The target is a bacterial DUF4178 domain-containing protein.

Target sequence: MSKGNHHFIFQPGIWLGEGKVKLSISDEELRFFTRWNVKKEKKAVKIPGFQEIEIKGIPEKMCNYFSFYNFGDHDFKVKLENQNIGEVIGEGIIRKDTIAWEFRLNDIGFEGFEFYKLQEDGSYFMHAEYVTQDEYRTVIQGKIWKKSSS

Starting minibinder sequence: RVTRSDIIDLLRDYLRARFELFRLEREVRAASRDDDDDDDRRRLRDAARSKRRLLSGMFQDLKAARREFYADNDDDDDV

Predicted complex (target, then binder):
């Protein structure tokens, strides 16, 4: 935990983001917006995170409930709960300018990773890729930044 | 004539249907564990199966629309 305490999942507050989604079935991209809410936990062994995702033109929002736990020097465990996919457990890594996690070998055939690279201005470039059992693949690229009024 | 907006609308529709399929498949798994009602479980499985068929049709529609759009609007010289 000591080498990554600066990363956004350890900083209480609201993070906003935007970017694009590319589906494997087409070259066209969809715009997305996201909002993270990270809560402060006194002496927390587990850190909860809530992420909303809105894709432009689609009224339904996806809500991701994260729990980050079992922190080592450079790694951690992550749990994600989502109304559409259910619950998956994965593993994460922590580096000076990077925090990332992945989900593999689960009962629902959901695999992928999320990668967040810290920028000099305090924002993150994000890149994520997810694949389902029928080889439907989603690539997500964007940025997140801390809400200025926080 | 097919526009880029038409392709984007089809892609949005596909994605919405894909999200619903994920939810249906999750509900099927939950119903199988709880066994609350065999008719409910069968209904959910049938709904998931129907959604998969819908997605397959939407994918074919998207392919056809993209083929038509790019054939009509291919004015880029970099081949």

All structures described here were modelled, so every effect on binding is a prediction and not a measurement.

## Step 1: L11G/R29L

With L11G/R29L, the modelled interface deteriorated sharply, and the starting design remained the parent. In the binder's first helix, L11 had rested against target L23, I25, S26, E28 and L30, while R29 had touched target I108. The variant could not be placed reliably on the target. Glycine removes a hydrophobic side chain and tends to destabilize a helix, making L11G a plausible cause, but the two edits were not separated.

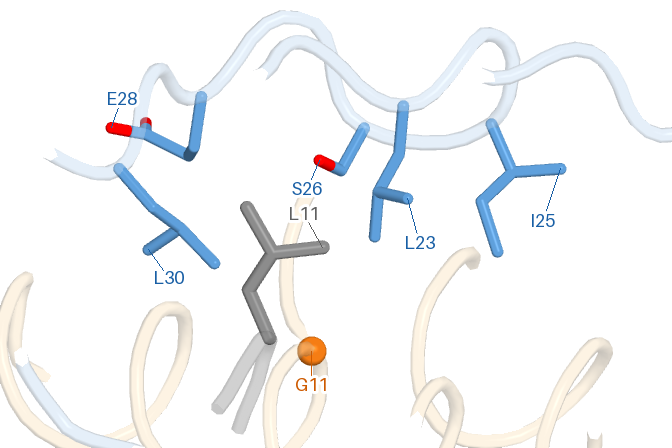
L11G near target L23, I25, S26, E28 and L30, with the old side chain in gray, the new one in orange and target residues in blue. Throughout, dashed lines are the polar contacts of just the one model drawn; the text counts only contacts that most of the models share.

## Step 2: R12M

R12M was computed to be strongly unfavorable and was discarded. Binder R12, in the first helix, had donated a hydrogen bond to the backbone of target K56 and lain along G57 and I58 in the same loop. No dependable complex emerged with methionine. It has a long, flexible side chain but no hydrogen-bond donor, which suggests that this loop needs more than nonpolar contact.

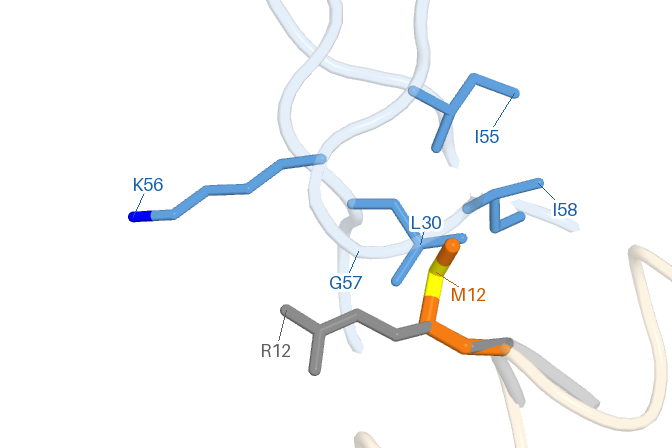
R12M, with the variant overlaid on the earlier design's pose, near target L30, I55, K56, G57 and I58.

## Step 3: R18H

The edit R18H made the modelled interface much worse, and the parent was kept. Binder R18, also in the first helix, had formed a salt bridge with target D134 and leaned against Y136. The variant's position on the target was uncertain. Histidine is shorter and mostly uncharged, so loss of the salt bridge may have mattered in this parent.

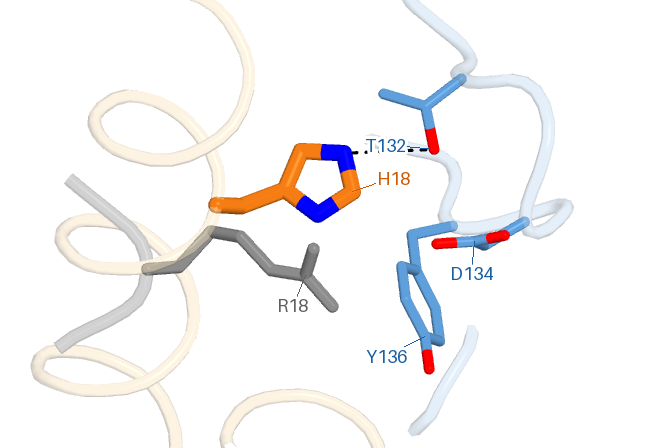
R18H near target T132, D134 and Y136.

## Step 4: R18W/R23A

R18W/R23A was computed to be highly unfavorable and was not retained. Tryptophan could not reproduce the charge pairing of binder R18 with target D134, and alanine removed most of the first-helix side chain that had reached target Q83. With no reliable bound structure, and both edits made at once, neither could be singled out.

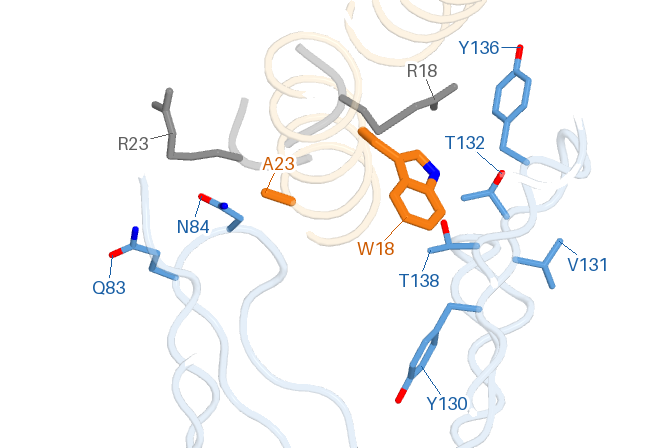
R18W/R23A near target Q83, N84, Y130, V131, T132, Y136 and T138.

## Step 5: R66P

The modelled interface deteriorated with R66P, which was dropped. From the binder's second helix, R66 had hydrogen-bonded to target S26 and formed salt bridges with D27 and E28. The variant had no well-defined binding position. Proline offers no charge to this acidic loop and can also distort a helix, and either could have contributed.

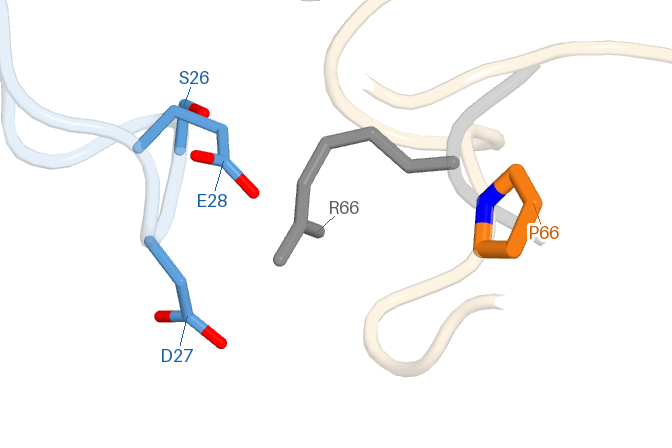
R66P near target S26, D27 and E28.

## Step 6: L62Q

For L62Q, the computed effect was large and unfavorable, so the parent stood. Binder L62, in the second helix, had made a hydrophobic contact with target I25. Modelling gave no trustworthy placement for the variant. A polar amide may be poorly suited to this spot, whether against the target's isoleucine or between the binder's own helices.

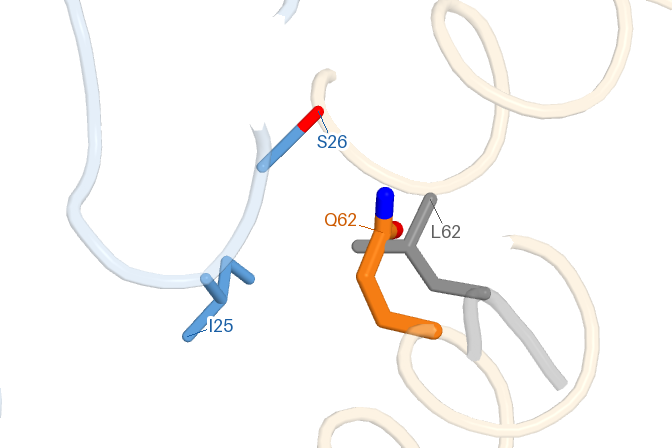
L62Q near target I25 and S26.

## Step 7: F59E

F59E improved the modelled interface, and the variant became the parent. Binder F59, in the second helix, had touched target I25, and glutamate touched the same residue. An aromatic ring was evidently unnecessary here, but the contacts did not explain the gain.

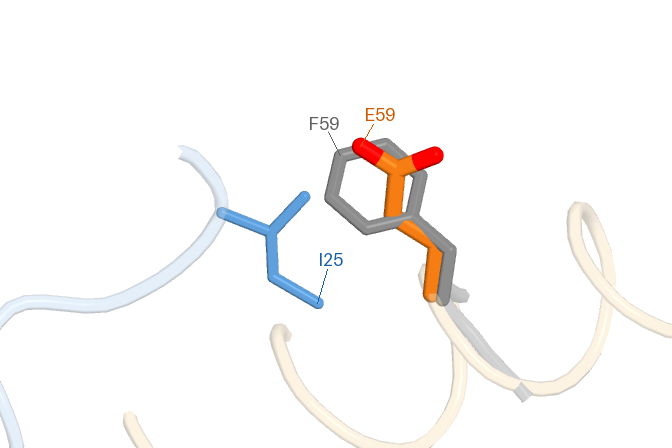
F59E beside target I25.

## Step 8: F19W

F19W was computed to be favorable and was carried forward alongside F59E. In the parent, F19 of the binder's first helix had contacted target M62 and N84. Tryptophan kept these contacts and also reached target I55 and I58. The larger ring system probably covered this largely hydrophobic patch more completely.

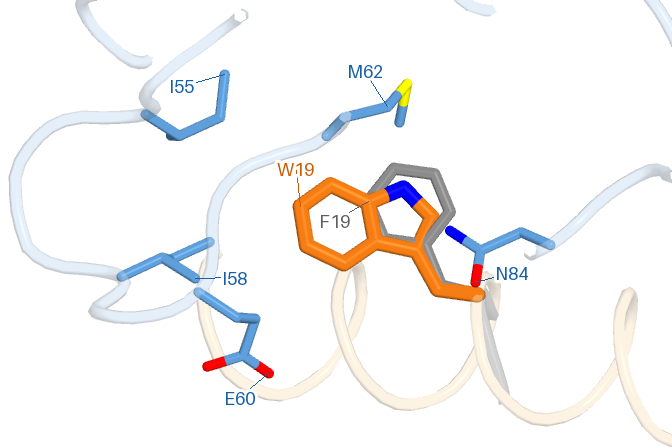
F19W near target I55, I58, E60, M62 and N84.

## Step 9: L11Y

With L11Y, the modelled interface deteriorated severely, and the edit was rejected. Binder L11 had been nestled among target I25, S26, E28 and L30, whereas the tyrosine variant could not be positioned with any certainty. A rigid ring with a polar tip may not fit that space. Together with the glycine variant of step 1, this suggested a preference for a medium-sized aliphatic side chain, although only tyrosine was tested alone.

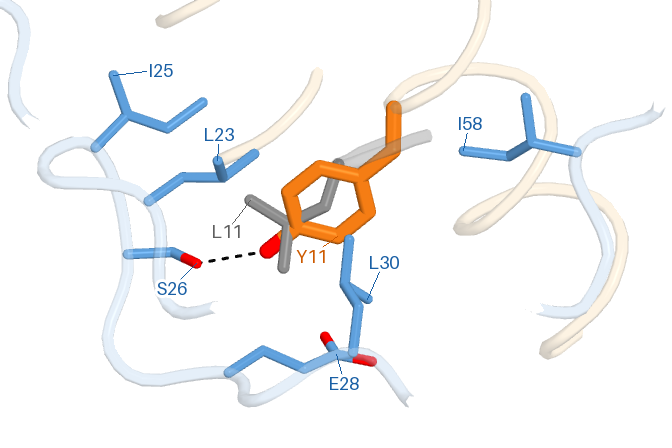
L11Y near target L23, I25, S26, E28, L30 and I58.

## Step 10: R12M/L15M

The pair R12M/L15M was computed to be very unfavorable and was set aside. Binder R12 had again been hydrogen-bonded to the backbone of target K56, and L15, a helical turn away, had touched target L23. No reliable complex was obtained. Because R12M alone had caused a similarly large loss in step 2, this result said little about methionine at position 15.

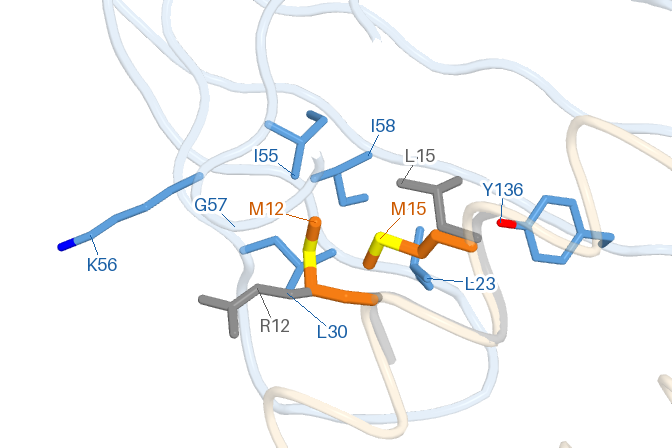
R12M/L15M, with the variant overlaid on the earlier design's pose, near target L23, L30, I55, K56, G57, I58 and Y136.

## Step 11: I7T

I7T worsened the modelled interface and was not kept. Threonine, like the isoleucine it replaced early in the binder's first helix, touched target E28, but neighboring contacts shifted. Binder R4 gained a salt bridge with target E28, and binder L11 exchanged target I25 for L23. Binder I8 lost target L30, and binder L15 lost target L23. The smaller, more polar side chain may have changed how the helix sat, at a net cost in hydrophobic contact.

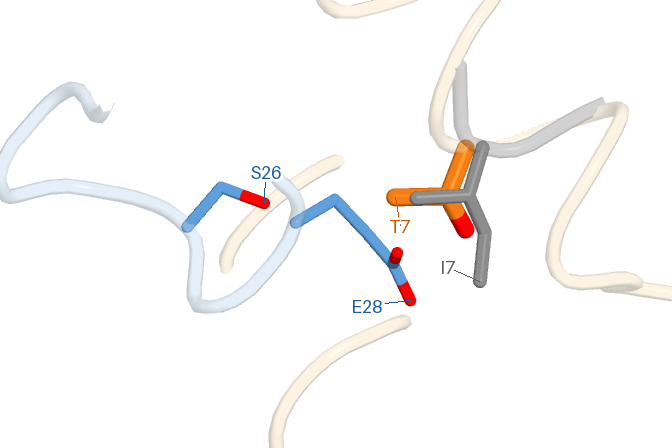
I7T near target S26 and E28.

## Step 12: Y14G

A large deterioration of the modelled interface followed Y14G, leaving the parent unchanged. Binder Y14, in the first helix, had lain against target I25 and Y136. The glycine variant lacked a credible bound arrangement. Removing the ring presumably left these residues uncovered, and the extra backbone flexibility may have weakened the helix.

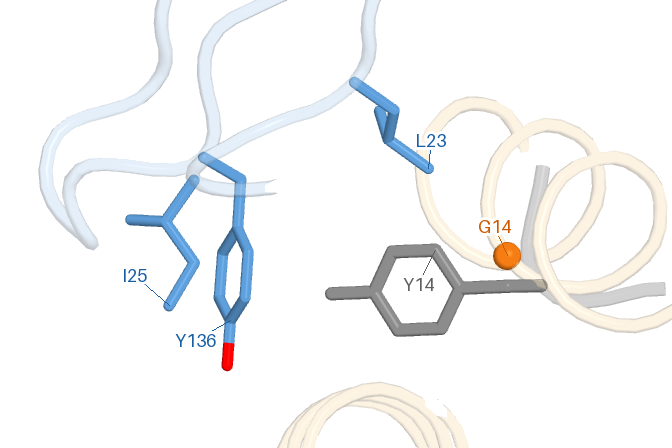
Y14G near target L23, I25 and Y136.

## Step 13: I7L

I7L left the modelled interface essentially unchanged, and the parent retained isoleucine. At binder position 7, leucine touched target E28 as isoleucine had. Set against the threonine result, this suggested that size and nonpolar character mattered more here than the branching of the side chain.

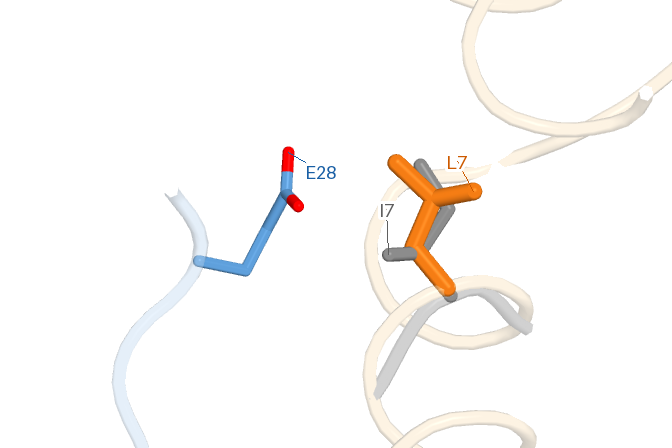
I7L beside target E28.

## Step 14: R66K

R66K was computed to be unfavorable and was not adopted. Lysine kept the binder's salt bridge with target D27 but lost the hydrogen bond to S26 and all contact with E28. A new salt bridge from binder R4 to target E28 did not make up the difference. Positive charge alone thus seemed insufficient, probably because arginine's broad guanidinium group can engage neighboring loop residues at once.

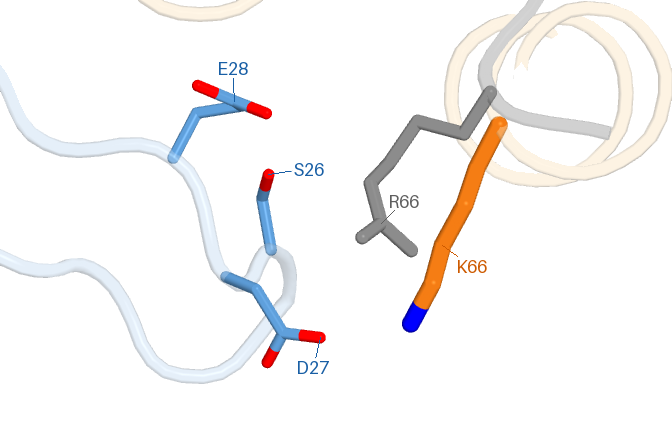
R66K near target S26, D27 and E28.

## Step 15: Y14F

The computed effect of Y14F was neutral, and tyrosine stayed in the parent. Phenylalanine preserved the binder's contacts with target I25 and Y136 and added L23. Elsewhere, binder R16 touched target P59, and binder R18 and E59 hydrogen-bonded to the backbone and to another point of target Y136, respectively, without a net benefit. Given the loss with glycine, the ring appeared to be the useful part of Y14, and its hydroxyl dispensable.

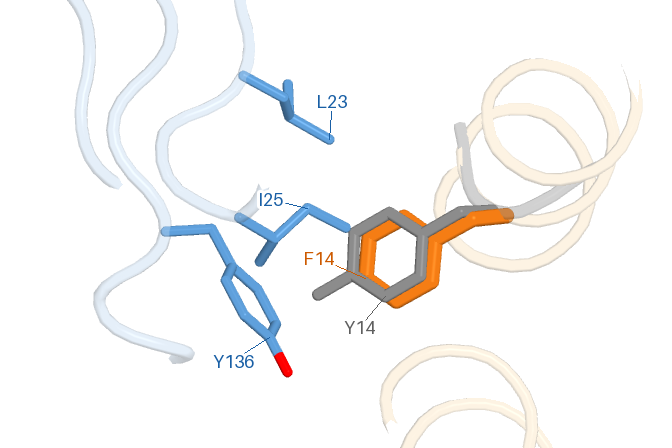
Y14F near target L23, I25 and Y136.

## Step 16: R18Y

The modelled interface deteriorated with R18Y, so arginine was retained. Tyrosine at binder position 18 still lay against target Y136 and made a hydrogen bond to T132, but the salt bridge with D134 disappeared. Neighboring binder W19 also lost its contact with target I58. In this parent, the new hydrogen bond apparently did not offset those losses.

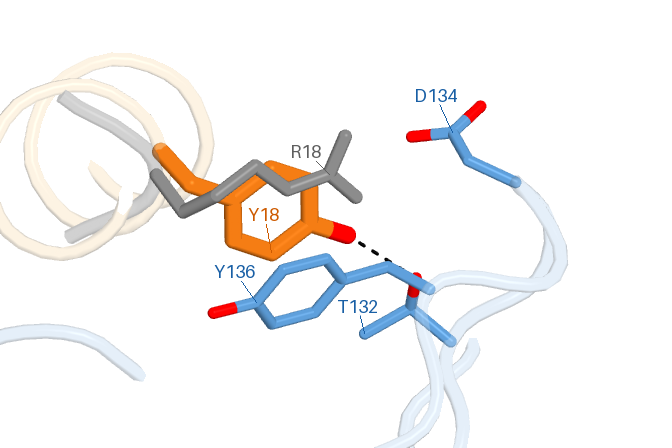
R18Y near target T132, D134 and Y136.

## Step 17: R12K/Y70F

R12K/Y70F was computed to be unfavorable and was discarded. Binder K12 stayed against target G57 and I58 and reached L30, but it lacked the hydrogen bond to the K56 backbone. In the binder's second helix, Y70 had hydrogen-bonded to target E28, whereas F70, with no hydroxyl, only grazed D27.

Binder R66 also lost its hydrogen bond to target S26, and binder I8 lost target L30. Binder R4 gained a salt bridge with target E28, and binder L11 reached target L23. The lost hydrogen bonds offered a plausible explanation, but the cost could not be divided between the edits.

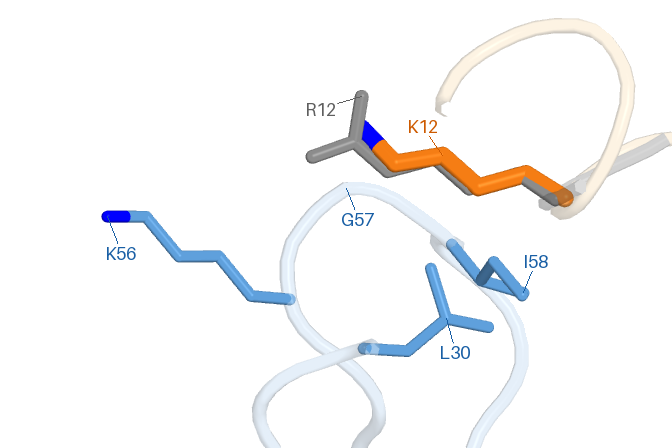
R12K near target L30, K56, G57 and I58.

## Step 18: L15I/L62I

With L15I/L62I, the modelled interface improved, and this variant became the parent. Binder L15 had touched only target L23, while I15 also reached L30, I55 and I58. Binder I62, by contrast, made only marginal contact with target I25. Elsewhere, binder R4 formed a salt bridge with target E28, binder Y14 reached target L23 and binder R16 reached target P59, while binder L11 lost target E28.

Better filling of the hydrophobic patch at position 15 was a reasonable explanation, though neither edit was tested alone. The tolerance of a weaker contact at position 62 hinted that the loss with glutamine had reflected its polarity.

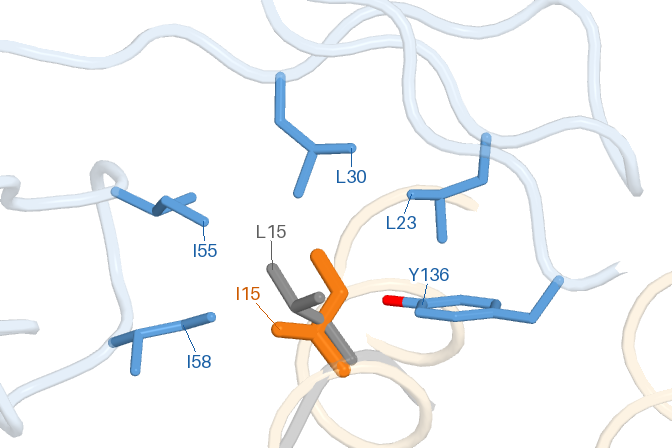
L15I near target L23, L30, I55, I58 and Y136.

## Step 19: R4K/R18H

R4K/R18H made no appreciable difference to the modelled interface, and the parent was kept. Near the start of the binder's first helix, K4 touched target E28 without the salt bridge that R4 had made. Binder H18 remained against target Y136 but lost the salt bridge with D134, and binder F22 gained a contact with target Y136.

This contrasted with the large loss from R18H alone in step 3. The improved parent may have depended less on R18, perhaps because of its broader hydrophobic contact or because binder R52 also paired with target D134. A compensating effect of R4K could not be excluded.

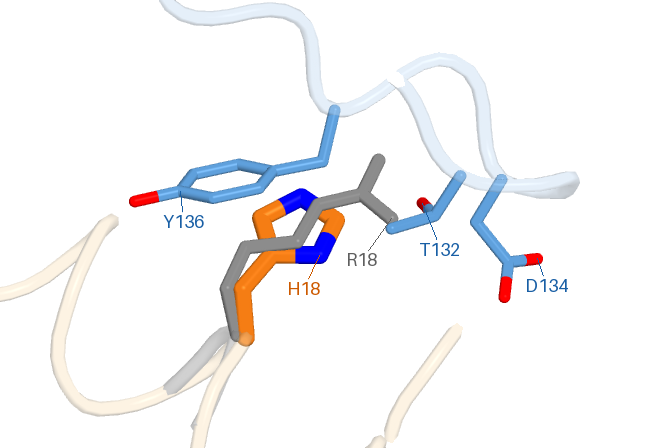
R18H near target T132, D134 and Y136.

## The resulting design

The best design came from step 18 and carried L15I/F19W/F59E/L62I. Its interface was modelled with confidence and computed to be far more favorable than that of the start.

Final sequence: RVTRSDIIDLLRDYIRARWELFRLEREVRAASRDDDDDDDRRRLRDAARSKRRLLSGMEQDIKAARREFYADNDDDDDV

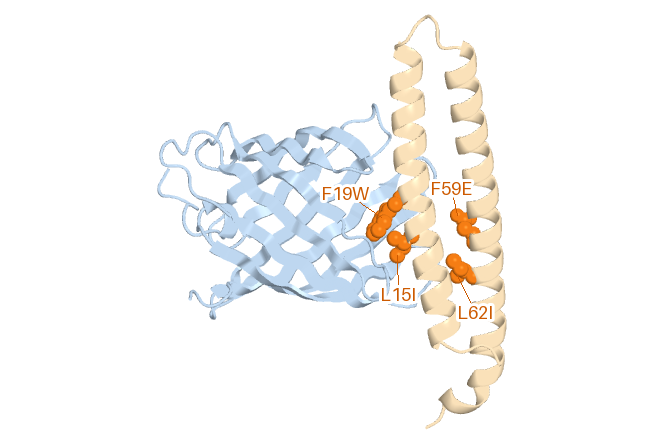
The whole final complex, with the target in pale blue, the binder in pale orange and side chains that differ from the start as orange spheres.

## What the target wants from a binder

The predictions favored a hydrophobic face on the binder's first helix, covering target L23, I25, L30, I55, I58, M62 and Y136. This meant leucine at binder position 11, an aromatic ring at 14 and tryptophan at 19, with isoleucine or leucine at 7. Isoleucine at 15 and at 62 was favorable as a pair. Position 59 did better with glutamate than with phenylalanine, for reasons the contacts left open.

Around this face, the predictions favored arginine at binder position 12 for the backbone of target K56, and at 66 for the target's S26–E28 loop, where binder Y70 also supplied a hydrogen bond. Arginine at 18, facing target D134, was the safest choice, although histidine was tolerated alongside R4K in the best design. Binder I8, R16, F22 and R26 also contacted the target but were never varied.

The predictions argued against glycine in the hydrophobic face, tyrosine at binder position 11, threonine at 7, glutamine at 62, methionine at 12, and proline or even lysine at 66.